The target is a Sel1 repeat-containing protein from Sediminispirochaeta, and the sequence here may be just one domain of it.

Target sequence: MLPREGFLKIGKTGNRPLSSSDRAALIRKGNEQYNSGNVELAKRIFITTGYSDGLIRVGDRCIENGDPLEALRLYWLASAPGKVDALLEQTASVIRRWLSEGE

Starting binder: MTLEELIKSNKELTAEHIKIAKEFFDMLDEMLKQPHLGGLRKKINELKEEIELLVKKYEKQQKKKKKKKQ

Here is the predicted structure of the unmutated complex.
């Protein structure tokens, strides 16, 4: 089964799109939470808002923390094809090395 | 530090590496559902194939280890 819902919901639940002012307010809160060290809440806010710069920032942090799968997900959600491409190449080089070693 | 170095924290292929590789495989399947991947589609399919080979290599190694218990 595909994971479809990982959204952090602020306020009432539903299918309604965020207004531009609500989105901007959430992005400000997300940046505040990120800068305060609450990265998990910031990540959920950035996913909910589709804030590409925030998603990339958390994705870069995931790389530093050794979580490339979460980084790939965040870069994909950010519509950052350059980041996705680079991560896929790095992953492929590691997989190819493992395939050639330990034979 | 590179992704390569982060993944290599264990020097041999472990069950955790295979779990992560299988999770990558599933994520790559999700990405393939997008209609416009450009050059990424070929790269994604190649990586999926390489992950399948890696899983088979690991399974082969585990069978050799388990034969000692017989």

The target's site is mostly helical. Hydrophobic side chains, including Leu69, Leu72, Trp76, Ile95, Trp98 and Leu99, lie alongside the charged Asp85, Glu89 and Arg96. The binder is a 70-residue minibinder with three helices. Each variant is made from, and compared with, the best design so far, called the baseline. Every structure and binding effect described here is computed, not measured.

What happens with Lys33 to Asn in the binder's second helix and Leu40 to Arg in its third?

Prediction: The pair is harmful and is dropped. Position 33 has no stable target contact either way. Leu40 rests against the target's Val84 and Asp85, whereas Arg40 meets Pro81 and forms a salt bridge with Asp85. The binder's Lys43 loses its own bridge to Asp85, so arginine may merely take over an existing partner while sacrificing hydrophobic packing.

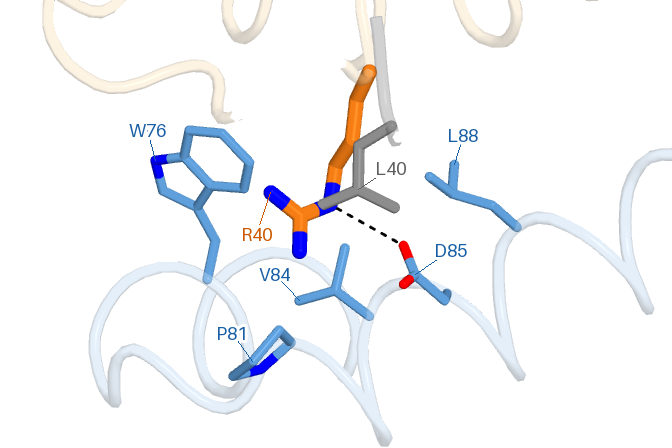
Leu40 to Arg, with the old side chain gray, the new one orange, and target residues including Pro81, Val84 and Asp85 blue. Here and below, any dashes link polar atoms that lie close in one sampled model; only those that persist from model to model count as bonds in the text.

How does Met27 to His fare in the second helix?

Prediction: It comes out behind the baseline. Methionine reaches the target's Leu69, Leu72 and Arg73, but histidine keeps only Leu69. A rigid, more polar ring probably follows this surface less well than a flexible hydrophobic chain.

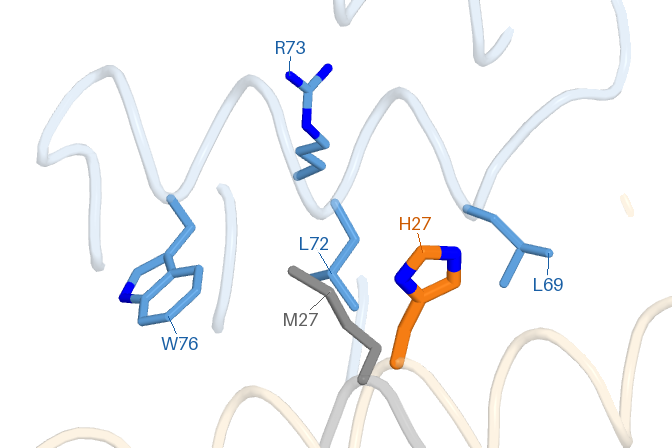
Met27 to His beside the target's Leu69, Leu72, Arg73 and Trp76.

What about Phe24 to Tyr in the second helix, with Leu53 to Ala in the third?

Prediction: Together they are harmless, and the baseline stays. Both rings contact the target's Pro68, Leu69, Leu72 and Thr91, and alanine still reaches its Leu99, so the packing largely survives.

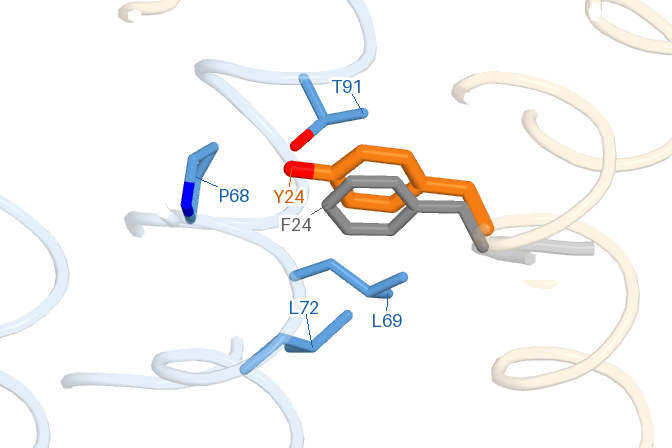
Phe24 to Tyr among the target's Pro68, Leu69, Leu72 and Thr91.

What does Lys43 to Arg do in the third helix?

Prediction: It comes out about level and is not kept. Lysine forms salt bridges with the target's Asp85 and Glu89. Arginine keeps the first and exchanges the second for packing against Leu88, apparently an even trade.

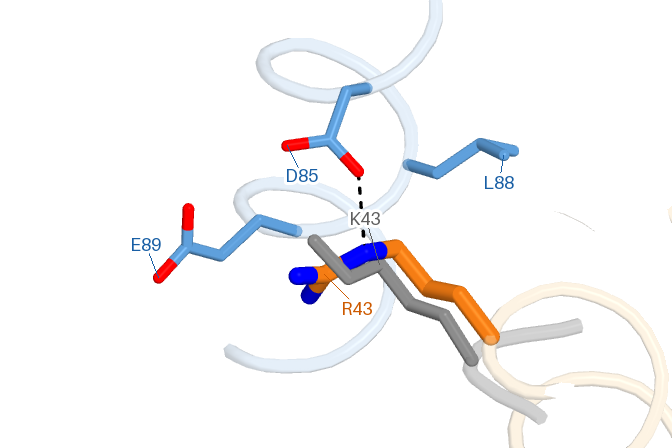
Lys43 to Arg near the target's Asp85, Leu88 and Glu89.

What follows from Leu3 to Asn in the first helix?

Prediction: The replacement is helpful and sets a new baseline. Leucine touches the target's Pro68, Leu87, Gln90 and Thr91, while asparagine has no lasting partner. The binder also shifts on the target. The new placement may suit it better, but the lost contacts alone do not explain the gain.

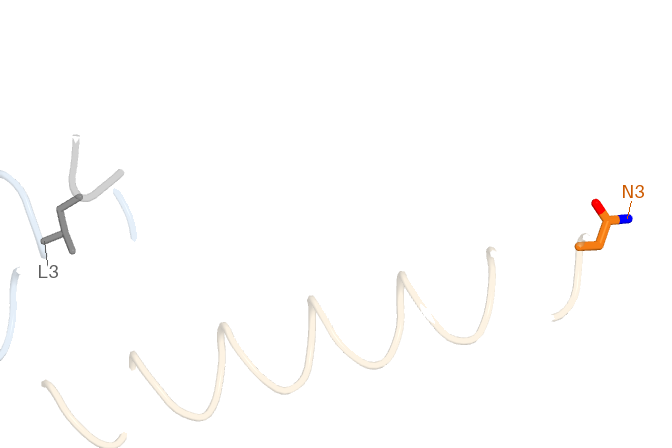
Leu3 to Asn, with the earlier binder overlaid on the variant's pose and no target residue near enough to draw.

Does Gln62 to Leu, late in the third helix, make a difference?

Prediction: It is harmless, and the baseline is unchanged. Neither side chain settles against the target, so the added hydrophobic surface presumably goes unused.

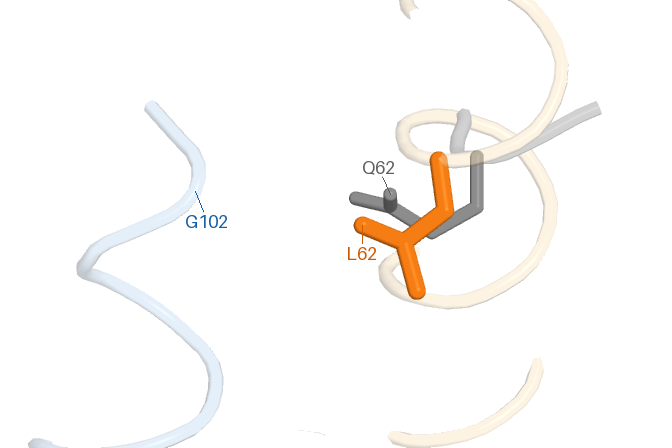
Gln62 to Leu, shown with the target's Gly102.

And Ile20 to Leu in the second helix?

Prediction: The variant roughly ties, so isoleucine stays. Contact moves from the target's Trp98 to its Leu69, and one hydrophobic partner seems to be worth about as much as the other.

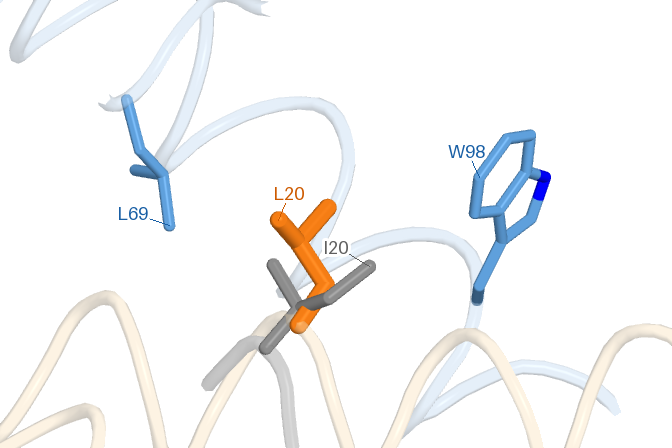
Ile20 to Leu with the target's Leu69 and Trp98.

How does the second helix take Met31 to Tyr?

Prediction: This is very harmful and is discarded. Methionine lies against the target's Leu72 and Trp76. With tyrosine, the binder cannot be placed reliably, so there are no new contacts to inspect. The bulky ring may not fit where methionine can bend.

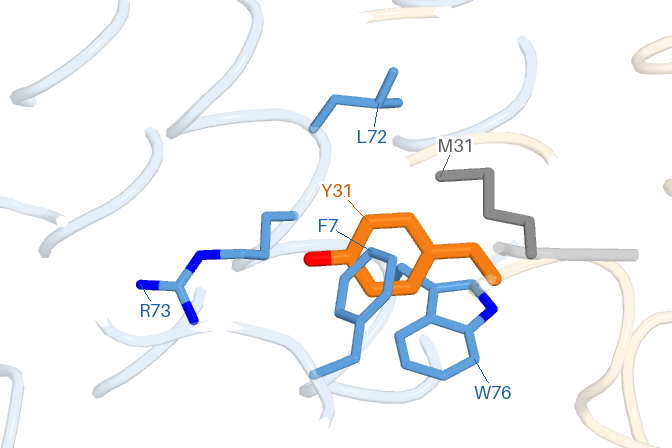
Met31 to Tyr, overlaid on the baseline's pose, near the target's Leu72, Arg73 and Trp76.

What does Phe24 to Tyr do alone, on the baseline carrying Asn3?

Prediction: It is expected to boost binding and is carried forward. Tyrosine retains the target's Leu69, Leu72 and Thr91, gives up Leu88, Ala92 and Ile95, and adds a hydrogen bond to the Leu69 backbone. The pose shifts, and the binder's Leu47 gains the target's Thr91 and Ile95. The new bond plausibly anchors the ring. The earlier Tyr24 variant had both Leu3 and Ala53, either of which could have masked a benefit.

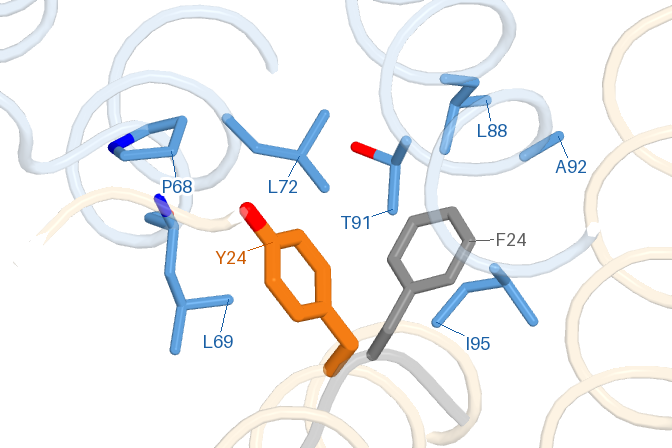
Phe24 to Tyr amid target residues including Leu69, Leu72, Thr91 and Ile95.

What comes of Thr2 to Asn, in the binder's opening loop?

Prediction: It is harmless but not adopted. Threonine touches the target's Gly66 and asparagine has no regular contact, which suggests that this interaction contributes little.

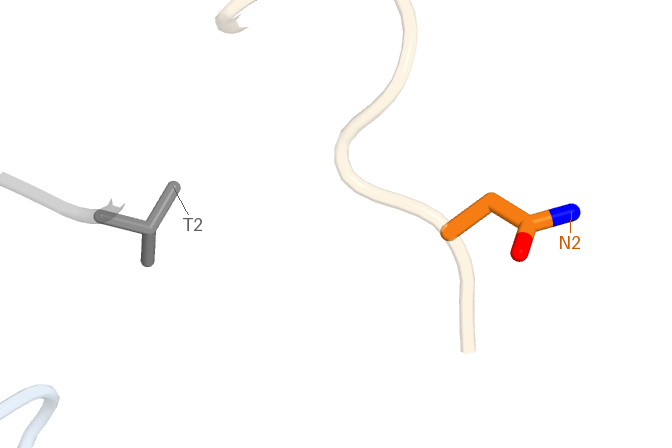
Thr2 to Asn, with the earlier binder superposed on the variant's pose and no target residue within drawing range.

Where do Ile51 to Met and Leu53 to Phe, both in the third helix, leave the design?

Prediction: It comes out far behind, and both are dropped. Position 51 still meets the target's Ile95, and position 53 its Leu99. The binder's Lys57 loses a hydrogen bond to the target's Glu101, but so it does in the harmless Asn2 variant. The contacts do not explain the large drop, and neither replacement can be singled out.

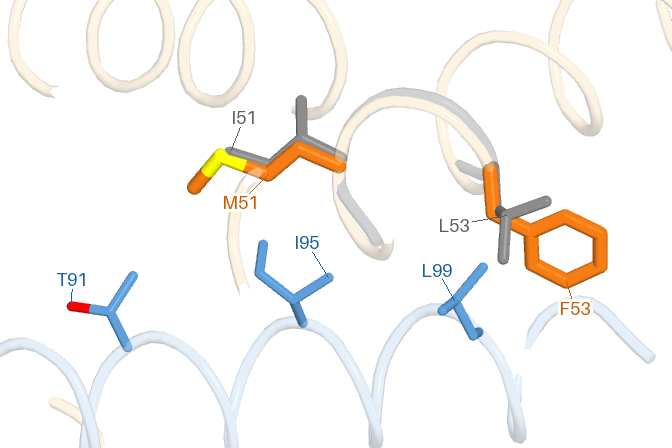
Ile51 to Met and Leu53 to Phe beside the target's Thr91, Ile95 and Leu99.

What about Glu50 to Gln with Leu54 to Glu, on the same helix?

Prediction: Modelled binding is sharply diminished, so the baseline holds. Glu50 forms a salt bridge with the target's Arg96, and Leu54 sits against its Trp98 and Leu99. The variant yields no trustworthy placement. Removing a charge partner and putting a charge on a hydrophobic patch could each be responsible.

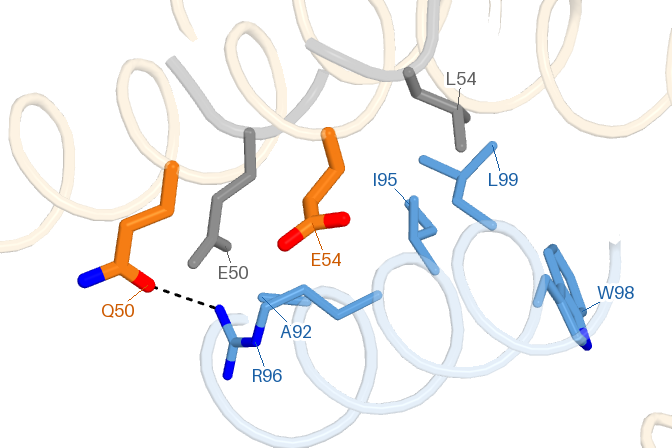
Glu50 to Gln and Leu54 to Glu near the target's Arg96, Trp98 and Leu99.

How do Leu13 to Asn, in the loop after the first helix, and Lys57 to Ser, in the third helix, fare?

Prediction: The pair is strongly harmful and is set aside. Lys57 hydrogen bonds to the target's backbone at Trp98, Leu99 and Glu101, whereas serine only grazes Gly102. Position 13 loses a faint contact with the target's Trp98. Serine's short reach is a plausible cause, though it is not tested alone.

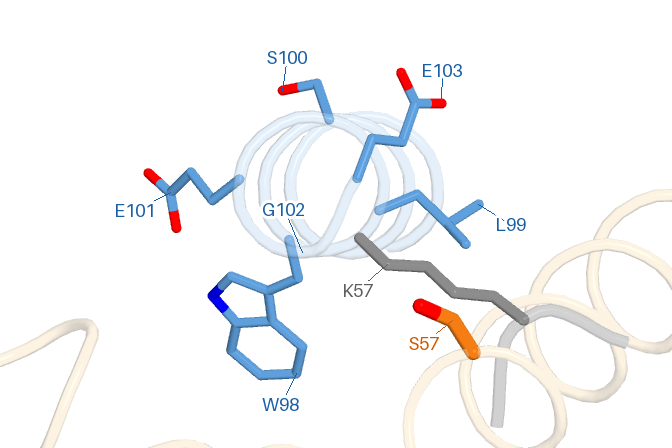
Lys57 to Ser alongside the target's Trp98 through Glu103.

What is the effect of Tyr24 to Thr?

Prediction: It is harmful, and tyrosine stays. Threonine still touches the target's Leu69 but loses the backbone hydrogen bond, along with Leu72 and Thr91. It is probably too small to cover what an aromatic ring covers.

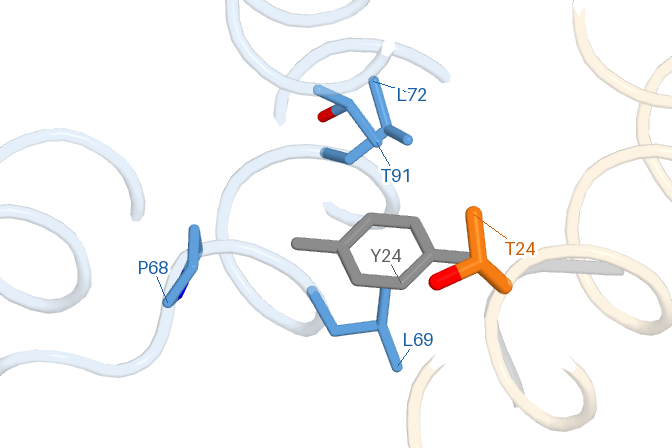
Tyr24 to Thr with the target's Pro68, Leu69, Leu72 and Thr91.

What does Ile7 to Trp do in the first helix?

Prediction: It comes out behind and is not retained. Both side chains contact the target's Val94. The larger ring may be awkward to accommodate, but the contacts offer no clear reason.

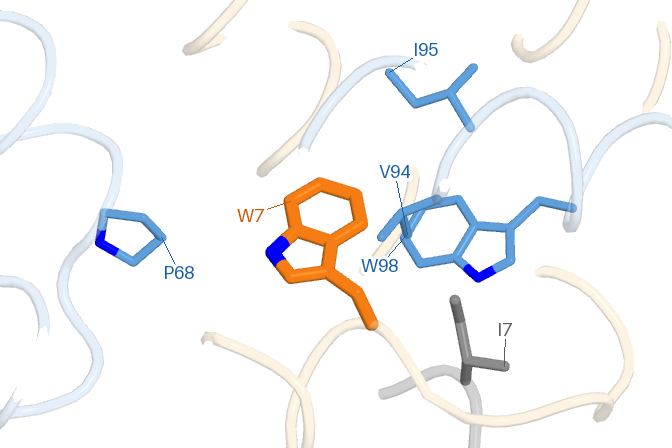
Ile7 to Trp near the target's Val94 and Trp98, with the earlier binder overlaid on the variant's pose.

What happens with His17 to Gln and Glu23 to Gln in the second helix?

Prediction: The pair comes out ahead and joins the baseline. Position 17 keeps the target's Trp98, while position 23 now only brushes its Leu69. Elsewhere, the binder's Ile20 gains the target's Trp98, and the binder's His36 settles against the target's Trp76, hydrogen bonding to its backbone. These gains may outweigh contacts lost at the target's Leu99 and Glu101, but neither replacement can take sole credit.

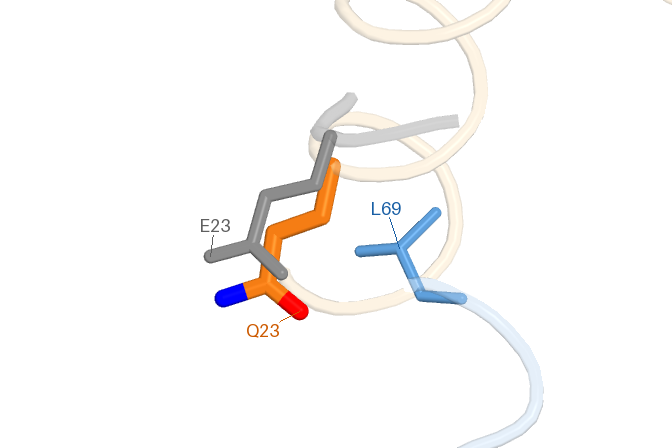
Glu23 to Gln beside the target's Leu69.

How does Thr2 to Asn fare on this baseline?

Prediction: It is again harmless, and threonine remains. This time neither residue has a persistent target contact, which fits the lack of effect.

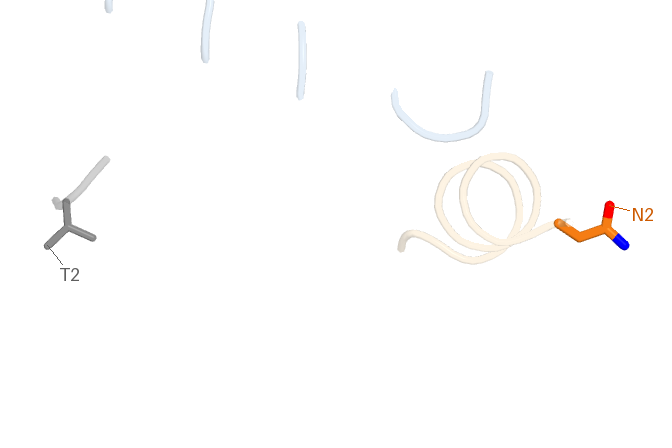
Thr2 to Asn, with the earlier binder aligned to the variant's pose and no target residue close enough to show.

What about His36 to Lys, in the loop between the second and third helices?

Prediction: It comes out about even and is not taken up. Lysine loses histidine's packing against the target's Trp76 and Ser79, as well as the backbone hydrogen bond. The contacts do not explain this tolerance, which cautions against crediting His36 for the earlier gain.

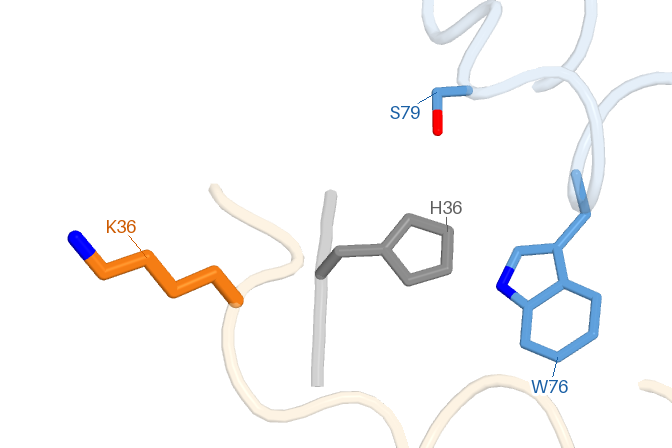
His36 to Lys near the target's Trp76 and Ser79.

The best design carries Leu3 to Asn, His17 to Gln, Glu23 to Gln and Phe24 to Tyr. It comes out far ahead of the start in the prediction, with a confidently modelled interface.

Final binder: MTNEELIKSNKELTAEQIKIAKQYFDMLDEMLKQPHLGGLRKKINELKEEIELLVKKYEKQQKKKKKKKQ

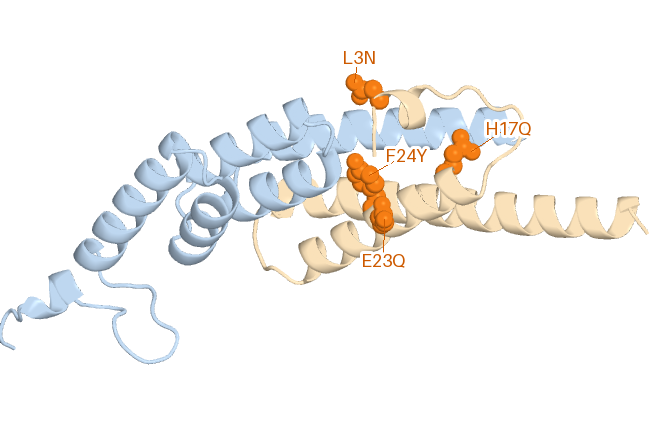
The whole final complex, with the target pale blue, the binder pale orange and side chains that differ from the start as orange spheres.

The predictions favor a mostly hydrophobic face built on the binder's second and third helices. Position 24 suits an aromatic ring, preferably tyrosine once Asn3 is present, against the target's Leu69, Leu72 and Thr91. Flexible methionines suit positions 27 and 31, spanning the target's Leu69 to Trp76. The binder's Leu40, Ile44, Leu47, Ile51 and Leu54 continue this aliphatic surface as far as the target's Trp98 and Leu99.

Around that face, the predictions favor a positive side chain at 43 for the target's Asp85, and glutamines at 17 and 23 as a pair. They also support keeping Glu50 for the target's Arg96 and Lys57 for its backbone near Leu99, though that evidence comes from paired replacements.

The single replacements to avoid are Thr24, His27, Trp7 and especially Tyr31. The disfavored pairs are Asn33 with Arg40 and, much more strongly, Met51 with Phe53, Gln50 with Glu54, and Asn13 with Ser57. Extra contact is not always favored: at binder position 3, an asparagine with no stable partner is predicted to do better than a well-packed leucine.